# Variants of a minibinder against a peptidase C-terminal domain protein

The target is a peptidase C-terminal archaeal/bacterial domain-containing protein from Verrucomicrobiota.

Target sequence: MKLRFLCAFSVALTLAGVRAQEADNEVEARRVALELAGAFSNDGFKIRDGHWAGEVKNDSPAVIAVNLYAGNQYWFSVGSNEKDAKFSVTLNDETGQPVPADDYHGEATAAAGFSPTTSGQYFVSISPSDPAAGTFCLVYSYK

Starting binder sequence: SNASSSEEEARIRRLFREFLELLEQFLKQNPELSESGRFVVNISAKELPELIRMLRRLVAEKAAQ

Computed backbone of the complex, before any changes:
């Protein structure tokens, strides 16, 4: 029991850690994500400083926690270094219930648009649509 | 069968919701993780029951301290 506890705990925290050795893939994924977010900036959205990056595989979606404010509009933009990558981006509230979102899909990109009526913690889930593994970068913008 | 597959999908959704509820509690107990802007968790349906048990223990241990 203690050994399984330590192994599972280490896996969860390690996956949340910094992935410095993947810097080139993350730089490209961020460039792609920011290019998509830049299109939303034409509609008055401002890009929040910072980003999330990591890996996704077919059976291993990524989950990111964000704090959102009621009255804002958000776009969560995902890009990848893999040109053929396809993603779904979904949101859940703090109780784990899915929330409705507008969808965008492109090559190596995806986005979800959401305007919360309740401020609080939300979860962004990034799921690949096929078995290809890839580095992702998530940025979000608001207005 | 289709019924078995539909039941499995419902089970995974329920486990995922429970995982998110626990993750929210865990992040509230550890605000530096949620504020880093780099907290990412990769999960699989196969690992959800073990992750849920671990998060329950971590949340309970922190609450007792």
């Amino acid at each position: 029991m203690k050994l399984r506890f330590l192994c599972a705990f280490s896996v969860a925290l390690t996956l949340a850690g910094v992935r410095a050795q993947e810097a080139d893939n993350e730089v490209e994924a961020r460039r792609v994500a920011l290019e998509l977010a830049g299109a939303f900036s034409n509609d008055g959205f401002k890009i929040r400083d910072g980003h999330w990056a990591g890996e996704v595989k077919n059976d291993s979606p990524a989950v990111i926690a964000v704090n959102l404010y009621a009255g804002n509009q958000y776009w969560f933009s995902v890009g990848s270094n893999e040109k053929d990558a396809k993603f779904s981006v979904t949101l859940n509230d703090e109780t784990g219930q899915p929330v409705p979102a507008d969808d965008y899909h492109g090559e190596a990109t995806a986005a979800a648009g959401f305007s919360p009526t309740t401020s609080g913690q939300y979860f962004v889930s990034i799921s690949p649509s096929d078995p290809a593994a890839g580095t992702f970068c998530l940025v979000y913008s608001y207005k | 069968s289709n019924a078995s597959s539909s039941e499995e999908e419902a089970r995974i959704r329920r486990l995922f919701r429970e995982f998110l509820e626990l993750l929210e509690q865990f992040l509230k107990q550890n605000p530096e993780l949620s504020e880093s802007g780099r907290f990412v968790v990769n999960i699989s349906a196969k690992e959800l029951p073990e992750l849920i048990r671990m998060l329950r223990r971590l949340v309970a241990e922190k609450a007792a301290q």

Every structure and every effect on binding described here is a computed prediction, not a measurement.

## L to T at position 20

What happens when threonine replaces L20, a residue in the binder's first helix that rests against the target's N92, G96 and F123?

Predicted affinity is far lower, and the starting design stays. The candidate cannot be placed reliably on the target, so its contacts are unknown. Threonine is shorter and more polar than leucine, and probably covers this patch poorly.

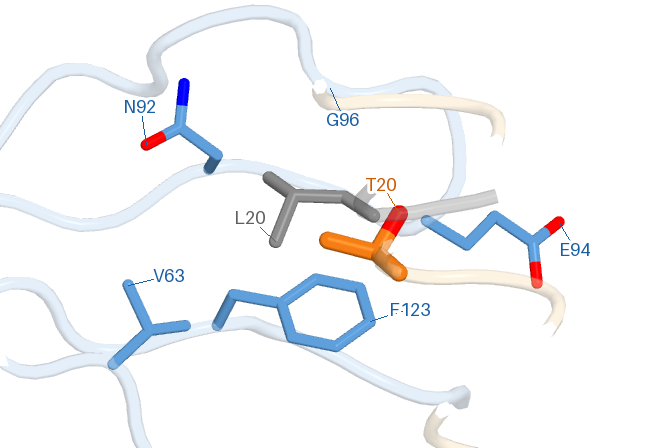
L to T at position 20, with the old side chain in gray, the new one in orange and the target's V63, N92, E94, G96 and F123 in blue. Here and below, any dashes link polar atoms that lie close in one sampled model; the text counts only contacts that most of the models share.

## L to V at position 23

One helical turn along, the binder's L23 touches the target's F123. How does valine fare there?

This candidate is predicted to bind worse, so leucine remains. No dependable bound arrangement emerges, but valine may be too short to reach the aromatic ring, and it is generally less suited to helices.

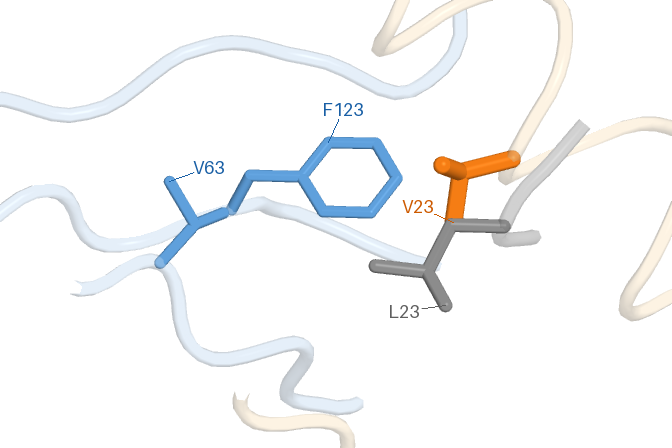
L to V at position 23, with the target's V63 and F123.

## L to V at position 20

What about valine in place of the binder's L20, against the target's N92, G96 and F123?

The swap is predicted to diminish binding and is dropped. The binder's placement is again uncertain. Valine costs less than the similarly shaped threonine, which suggests that nonpolar character helps but that leucine's length and shape matter too.

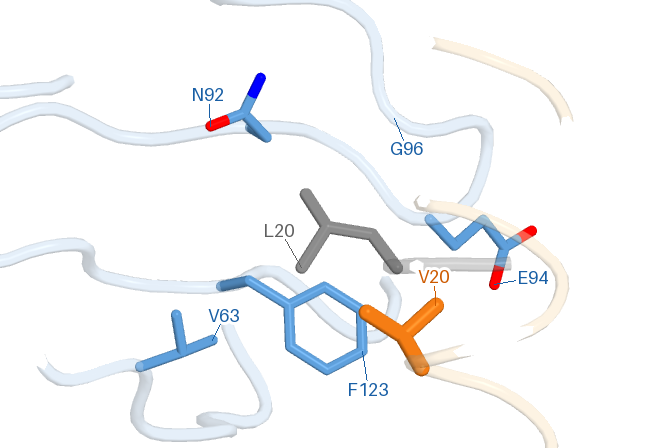
L to V at position 20, with the target's V63, N92, G96 and F123.

## R to N at position 53

R53, in the binder's third helix, has no lasting contact with the target. What does asparagine do here?

Predicted affinity is about the same, and the starting design is still the best design so far. The binder shifts on the target, but N53 also finds no steady partner, which probably explains the indifference.

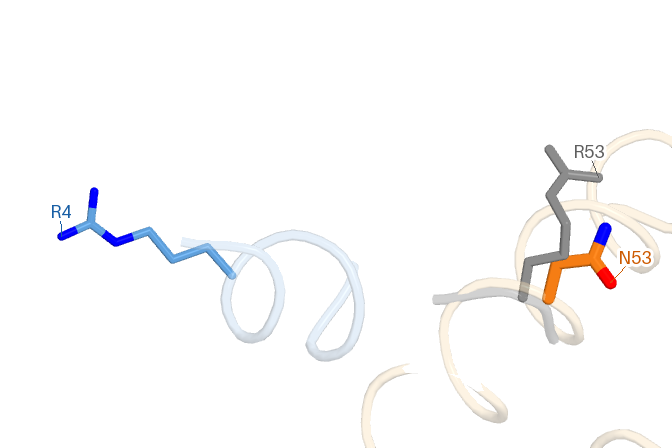
R to N at position 53, with the target's R4.

## G to I at position 37

The binder's G37 lies in a loop, where its backbone hydrogen-bonds to the target's W52. What follows from a swap to isoleucine?

The candidate is predicted to bind much worse and is set aside. It has no trustworthy bound structure to inspect. Glycine allows backbone angles that a branched residue resists, so the loop may need it to lie against W52, or may lack room for a side chain.

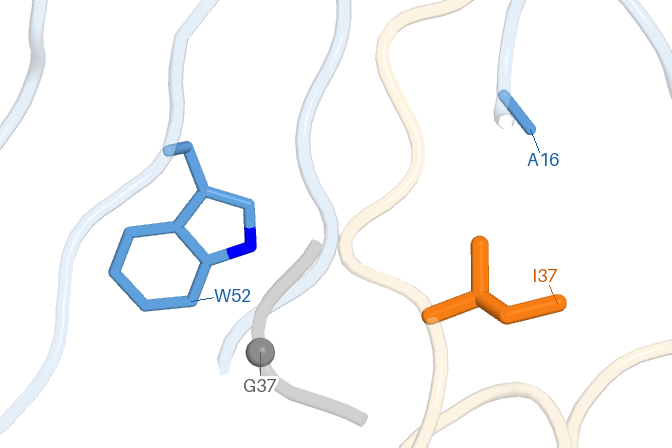
G to I at position 37, with the candidate laid onto the earlier design's pose beside the target's A16 and W52.

## E to A at position 24

E24, in the binder's first helix, lies against the target's F123 and E94, the latter also negatively charged. How does alanine compare?

Predicted affinity is far higher, and this becomes the best design so far. A24 still touches both residues, and its backbone hydrogen-bonds to the target's Q121. The binder's K28 also gains a salt bridge with E94. Removing the acid likely relieves repulsion and leaves E94 free to pair with the lysine.

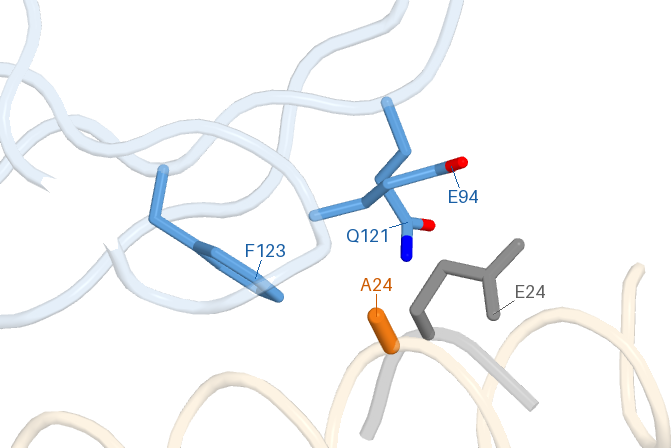
E to A at position 24, with the target's E94, Q121 and F123.

## E to R at position 21

With A24 carried forward, what comes of putting arginine at the binder's E21, a first-helix residue touching the target's T95?

Predicted binding is essentially unchanged, so glutamate stays. R21 touches T95 as well and forms no salt bridge with the neighboring E94. Charge seems to matter little at this position.

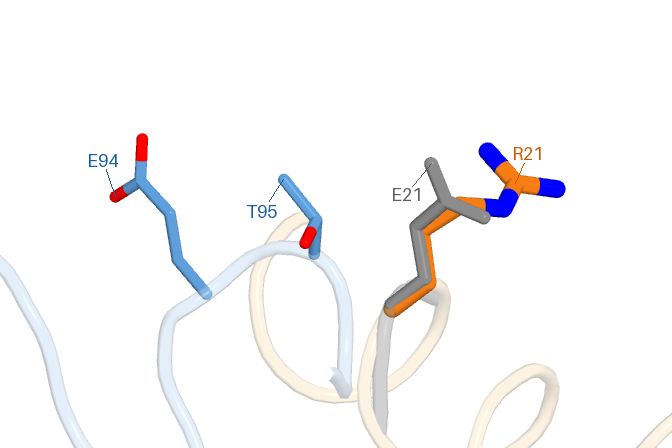
E to R at position 21, with the target's E94 and T95.

## L to Y at position 20

How does tyrosine do in place of the binder's L20, which meets the target's N92, G96 and F123?

It is predicted to diminish binding sharply, and leucine is retained. Y20 keeps those partners and adds the target's V63. However, the binder's F16 loses V63, its R17 loses the target's Q97, and its A24 loses the hydrogen bond to Q121. The large ring probably pushes its neighbors off the target. Together with threonine and valine, this points to a site sized for leucine.

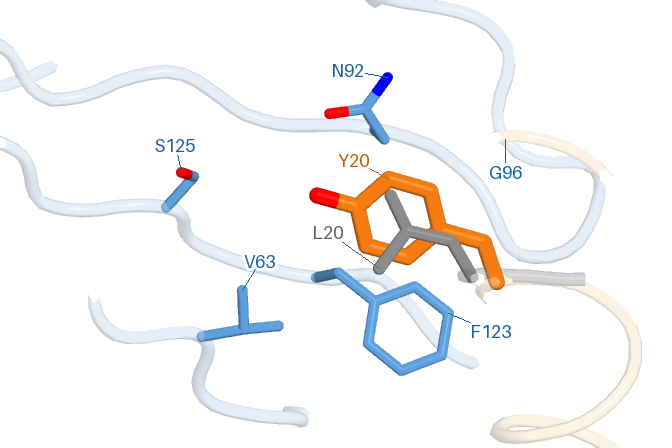
L to Y at position 20, with the target's V63, N92, G96, F123 and S125.

## E to F at position 32

E32, in the binder's second helix, makes no consistent contact with the target. What if it becomes phenylalanine?

The candidate is predicted to bind about as well as the best design so far, and is not adopted. F32 does not settle against the target either, so the ring presumably buries nothing useful.

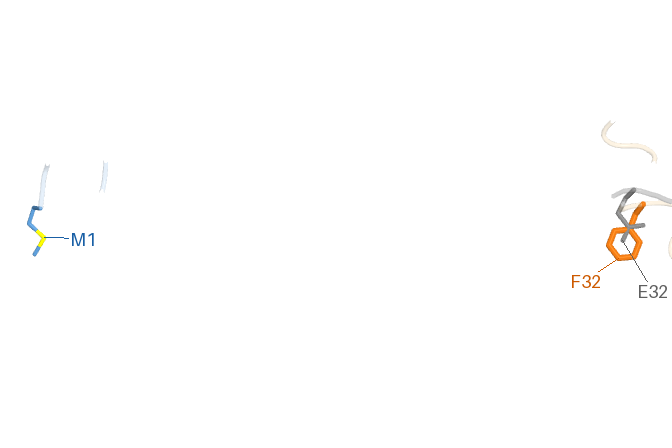
E to F at position 32, with the target's M1.

## L to G at position 51

What is the effect of glycine at L51, a residue of the binder's third helix with no stable target contact?

The swap is predicted to boost binding and joins A24 in the best design so far. G51 has no steady partner either, although the binder's S44 now touches the target's S60. The contacts do not clearly explain the gain. Glycine usually loosens a helix, so an indirect adjustment is possible.

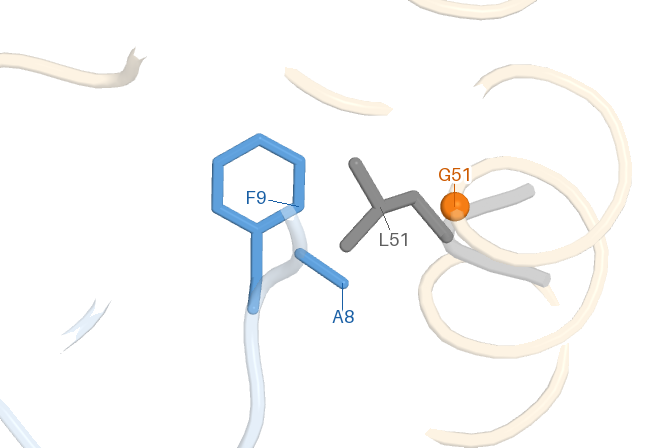
L to G at position 51, with the target's A8 and F9.

## K to H at position 28

K28, in the binder's first helix, forms a salt bridge with the target's E94. What changes with histidine?

Predicted affinity holds about level, and lysine stays. H28 hydrogen-bonds to E94, while the binder shifts and its A24 loses the backbone bond to the target's Q121. It appears that E94 accepts either kind of polar partner.

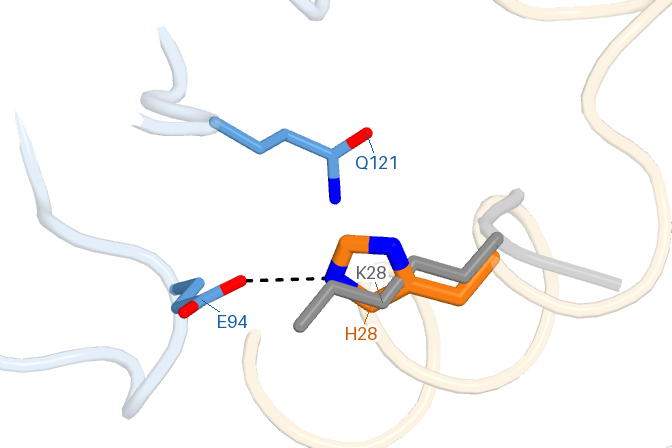
K to H at position 28, with the target's E94 and Q121.

## S to I at position 34

S34, in the binder's second helix, has no regular partner on the target. How does isoleucine perform there?

This candidate is predicted to bind better, so I34 is carried forward with A24 and G51. It nestles against the target's A65, V66, N67 and Q121. As the binder shifts, its N42 gains a hydrogen bond to the backbone of the target's P61, and its A24 loses the bond to Q121. The larger, nonpolar side chain likely helps by covering surface that serine leaves open.

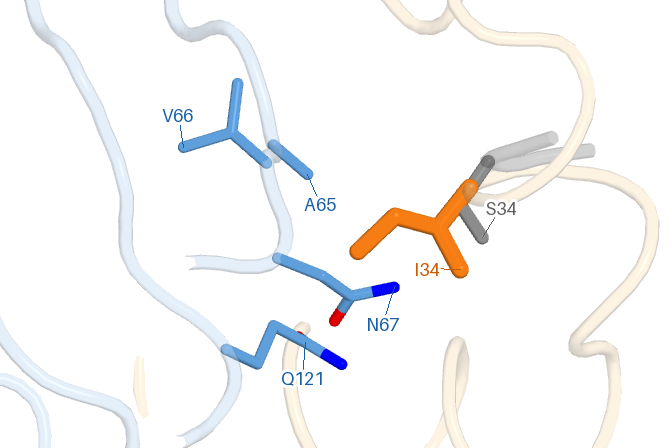
S to I at position 34, with the target's A65, V66, N67 and Q121.

## R to Q at position 38

The binder's loop residue R38 only grazes the target's W52. What happens with glutamine?

There is no appreciable change in predicted affinity, and arginine remains. Q38 brushes W52 just as lightly, so neither side chain seems to contribute much.

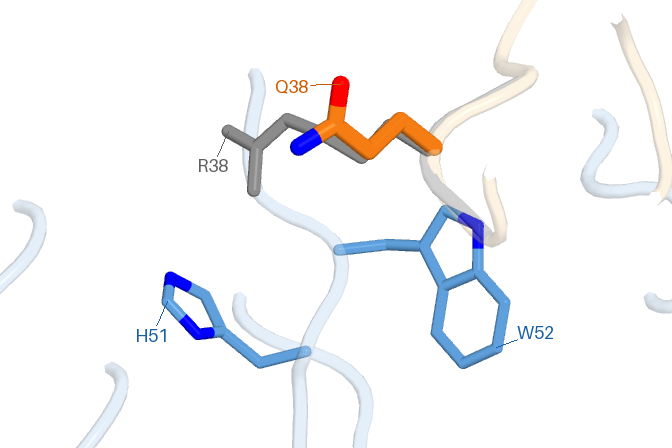
R to Q at position 38, with the target's H51 and W52.

## I to Y at position 43

I43, in the binder's strand, shares a backbone hydrogen bond with the target's P61. What does a swap to tyrosine bring?

The candidate is predicted to bind about equally well, and isoleucine is kept. Y43 preserves the bond and leans on the target's P61 and V63, but the binder's S44 loses touch with S60. These changes may offset each other, while the backbone bond works with either side chain.

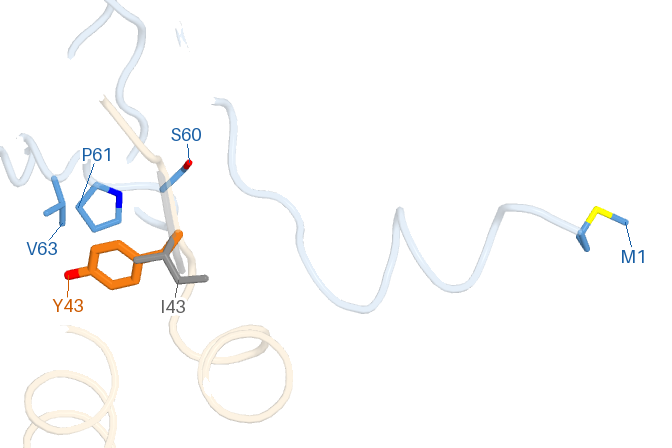
I to Y at position 43, with the target's S60, P61 and V63.

## I to M at position 34

How does methionine compare with the binder's I34, which sits against the target's A65, V66, N67 and Q121?

Predicted affinity is much the same, so I34 stays. M34 keeps these partners except N67, and the binder shifts. Its S36 now touches the target's G50 and W52, its G37 bonds to the backbone of H51 instead of to W52, and its N42 loses the bond to P61. Either nonpolar side chain seems able to cover the patch.

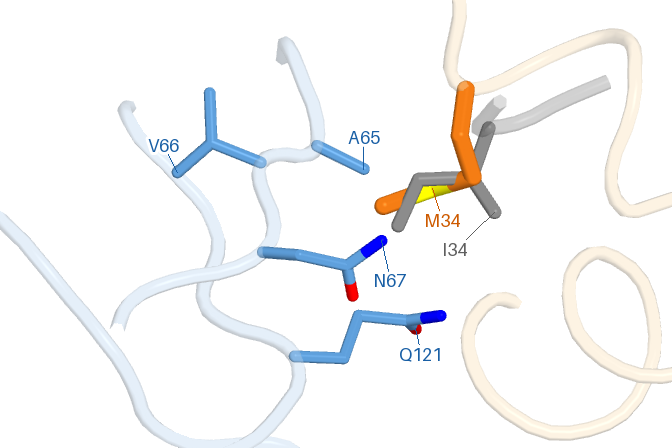
I to M at position 34, with the target's A65, V66, N67 and Q121.

## F to V at position 26

F26, in the binder's first helix, has no persistent target contact. What results from putting valine there?

The swap is predicted to leave binding about where it is, and is not kept. V26 also lacks a steady contact, so the smaller side chain probably takes nothing from the interface.

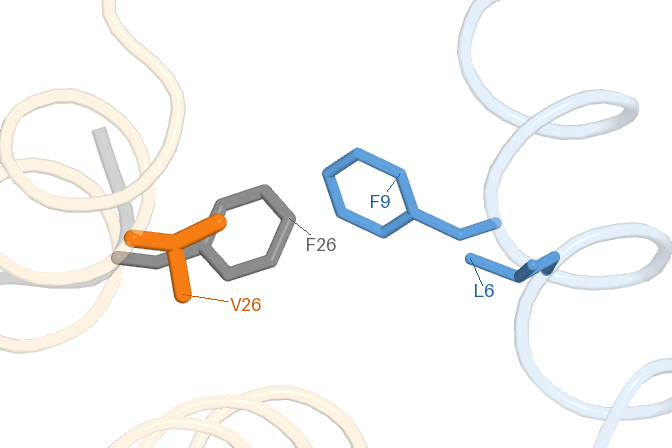
F to V at position 26, with the target's L6 and F9.

## The design with A24, G51 and I34

Which candidate comes out on top?

The overall best combines E to A at position 24, L to G at position 51 and S to I at position 34. Its predicted affinity is far higher than that of the starting design, and its interface is modelled with confidence.

Final binder sequence: SNASSSEEEARIRRLFREFLELLAQFLKQNPELIESGRFVVNISAKELPEGIRMLRRLVAEKAAQ

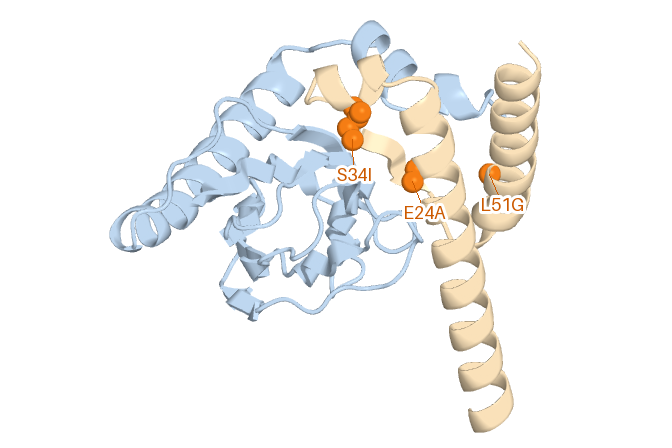
The whole final complex, with the target in pale blue, the binder in pale orange and the side chains that differ from the start as orange spheres.

So what does this target want from a binder?

The predictions favor a helix that lays nonpolar side chains over the target's V63 and F123, using the binder's F16, L20, L23, A24 and L27. Leucine is the best of the residues tried at positions 20 and 23. Beside the target's E94, they favor a small, uncharged residue at binder position 24 and a polar partner, lysine or histidine, at 28.

Further along the binder, isoleucine or methionine at 34 covers the target's A65, V66 and Q121, and glycine at 37 suits the loop beside W52. The binder's V41 and I43 make backbone hydrogen bonds with the target's V63 and P61, while its N42 bonds to the backbone of E55, S60 and P61. Glycine at binder position 51 is also favored, for unclear reasons.

The predictions argue against glutamate at binder position 24, short branched residues at 20 or 23, a bulky ring at 20 and isoleucine at 37. The swaps tried at 21, 26, 32, 38, 43 and 53 make little predicted difference.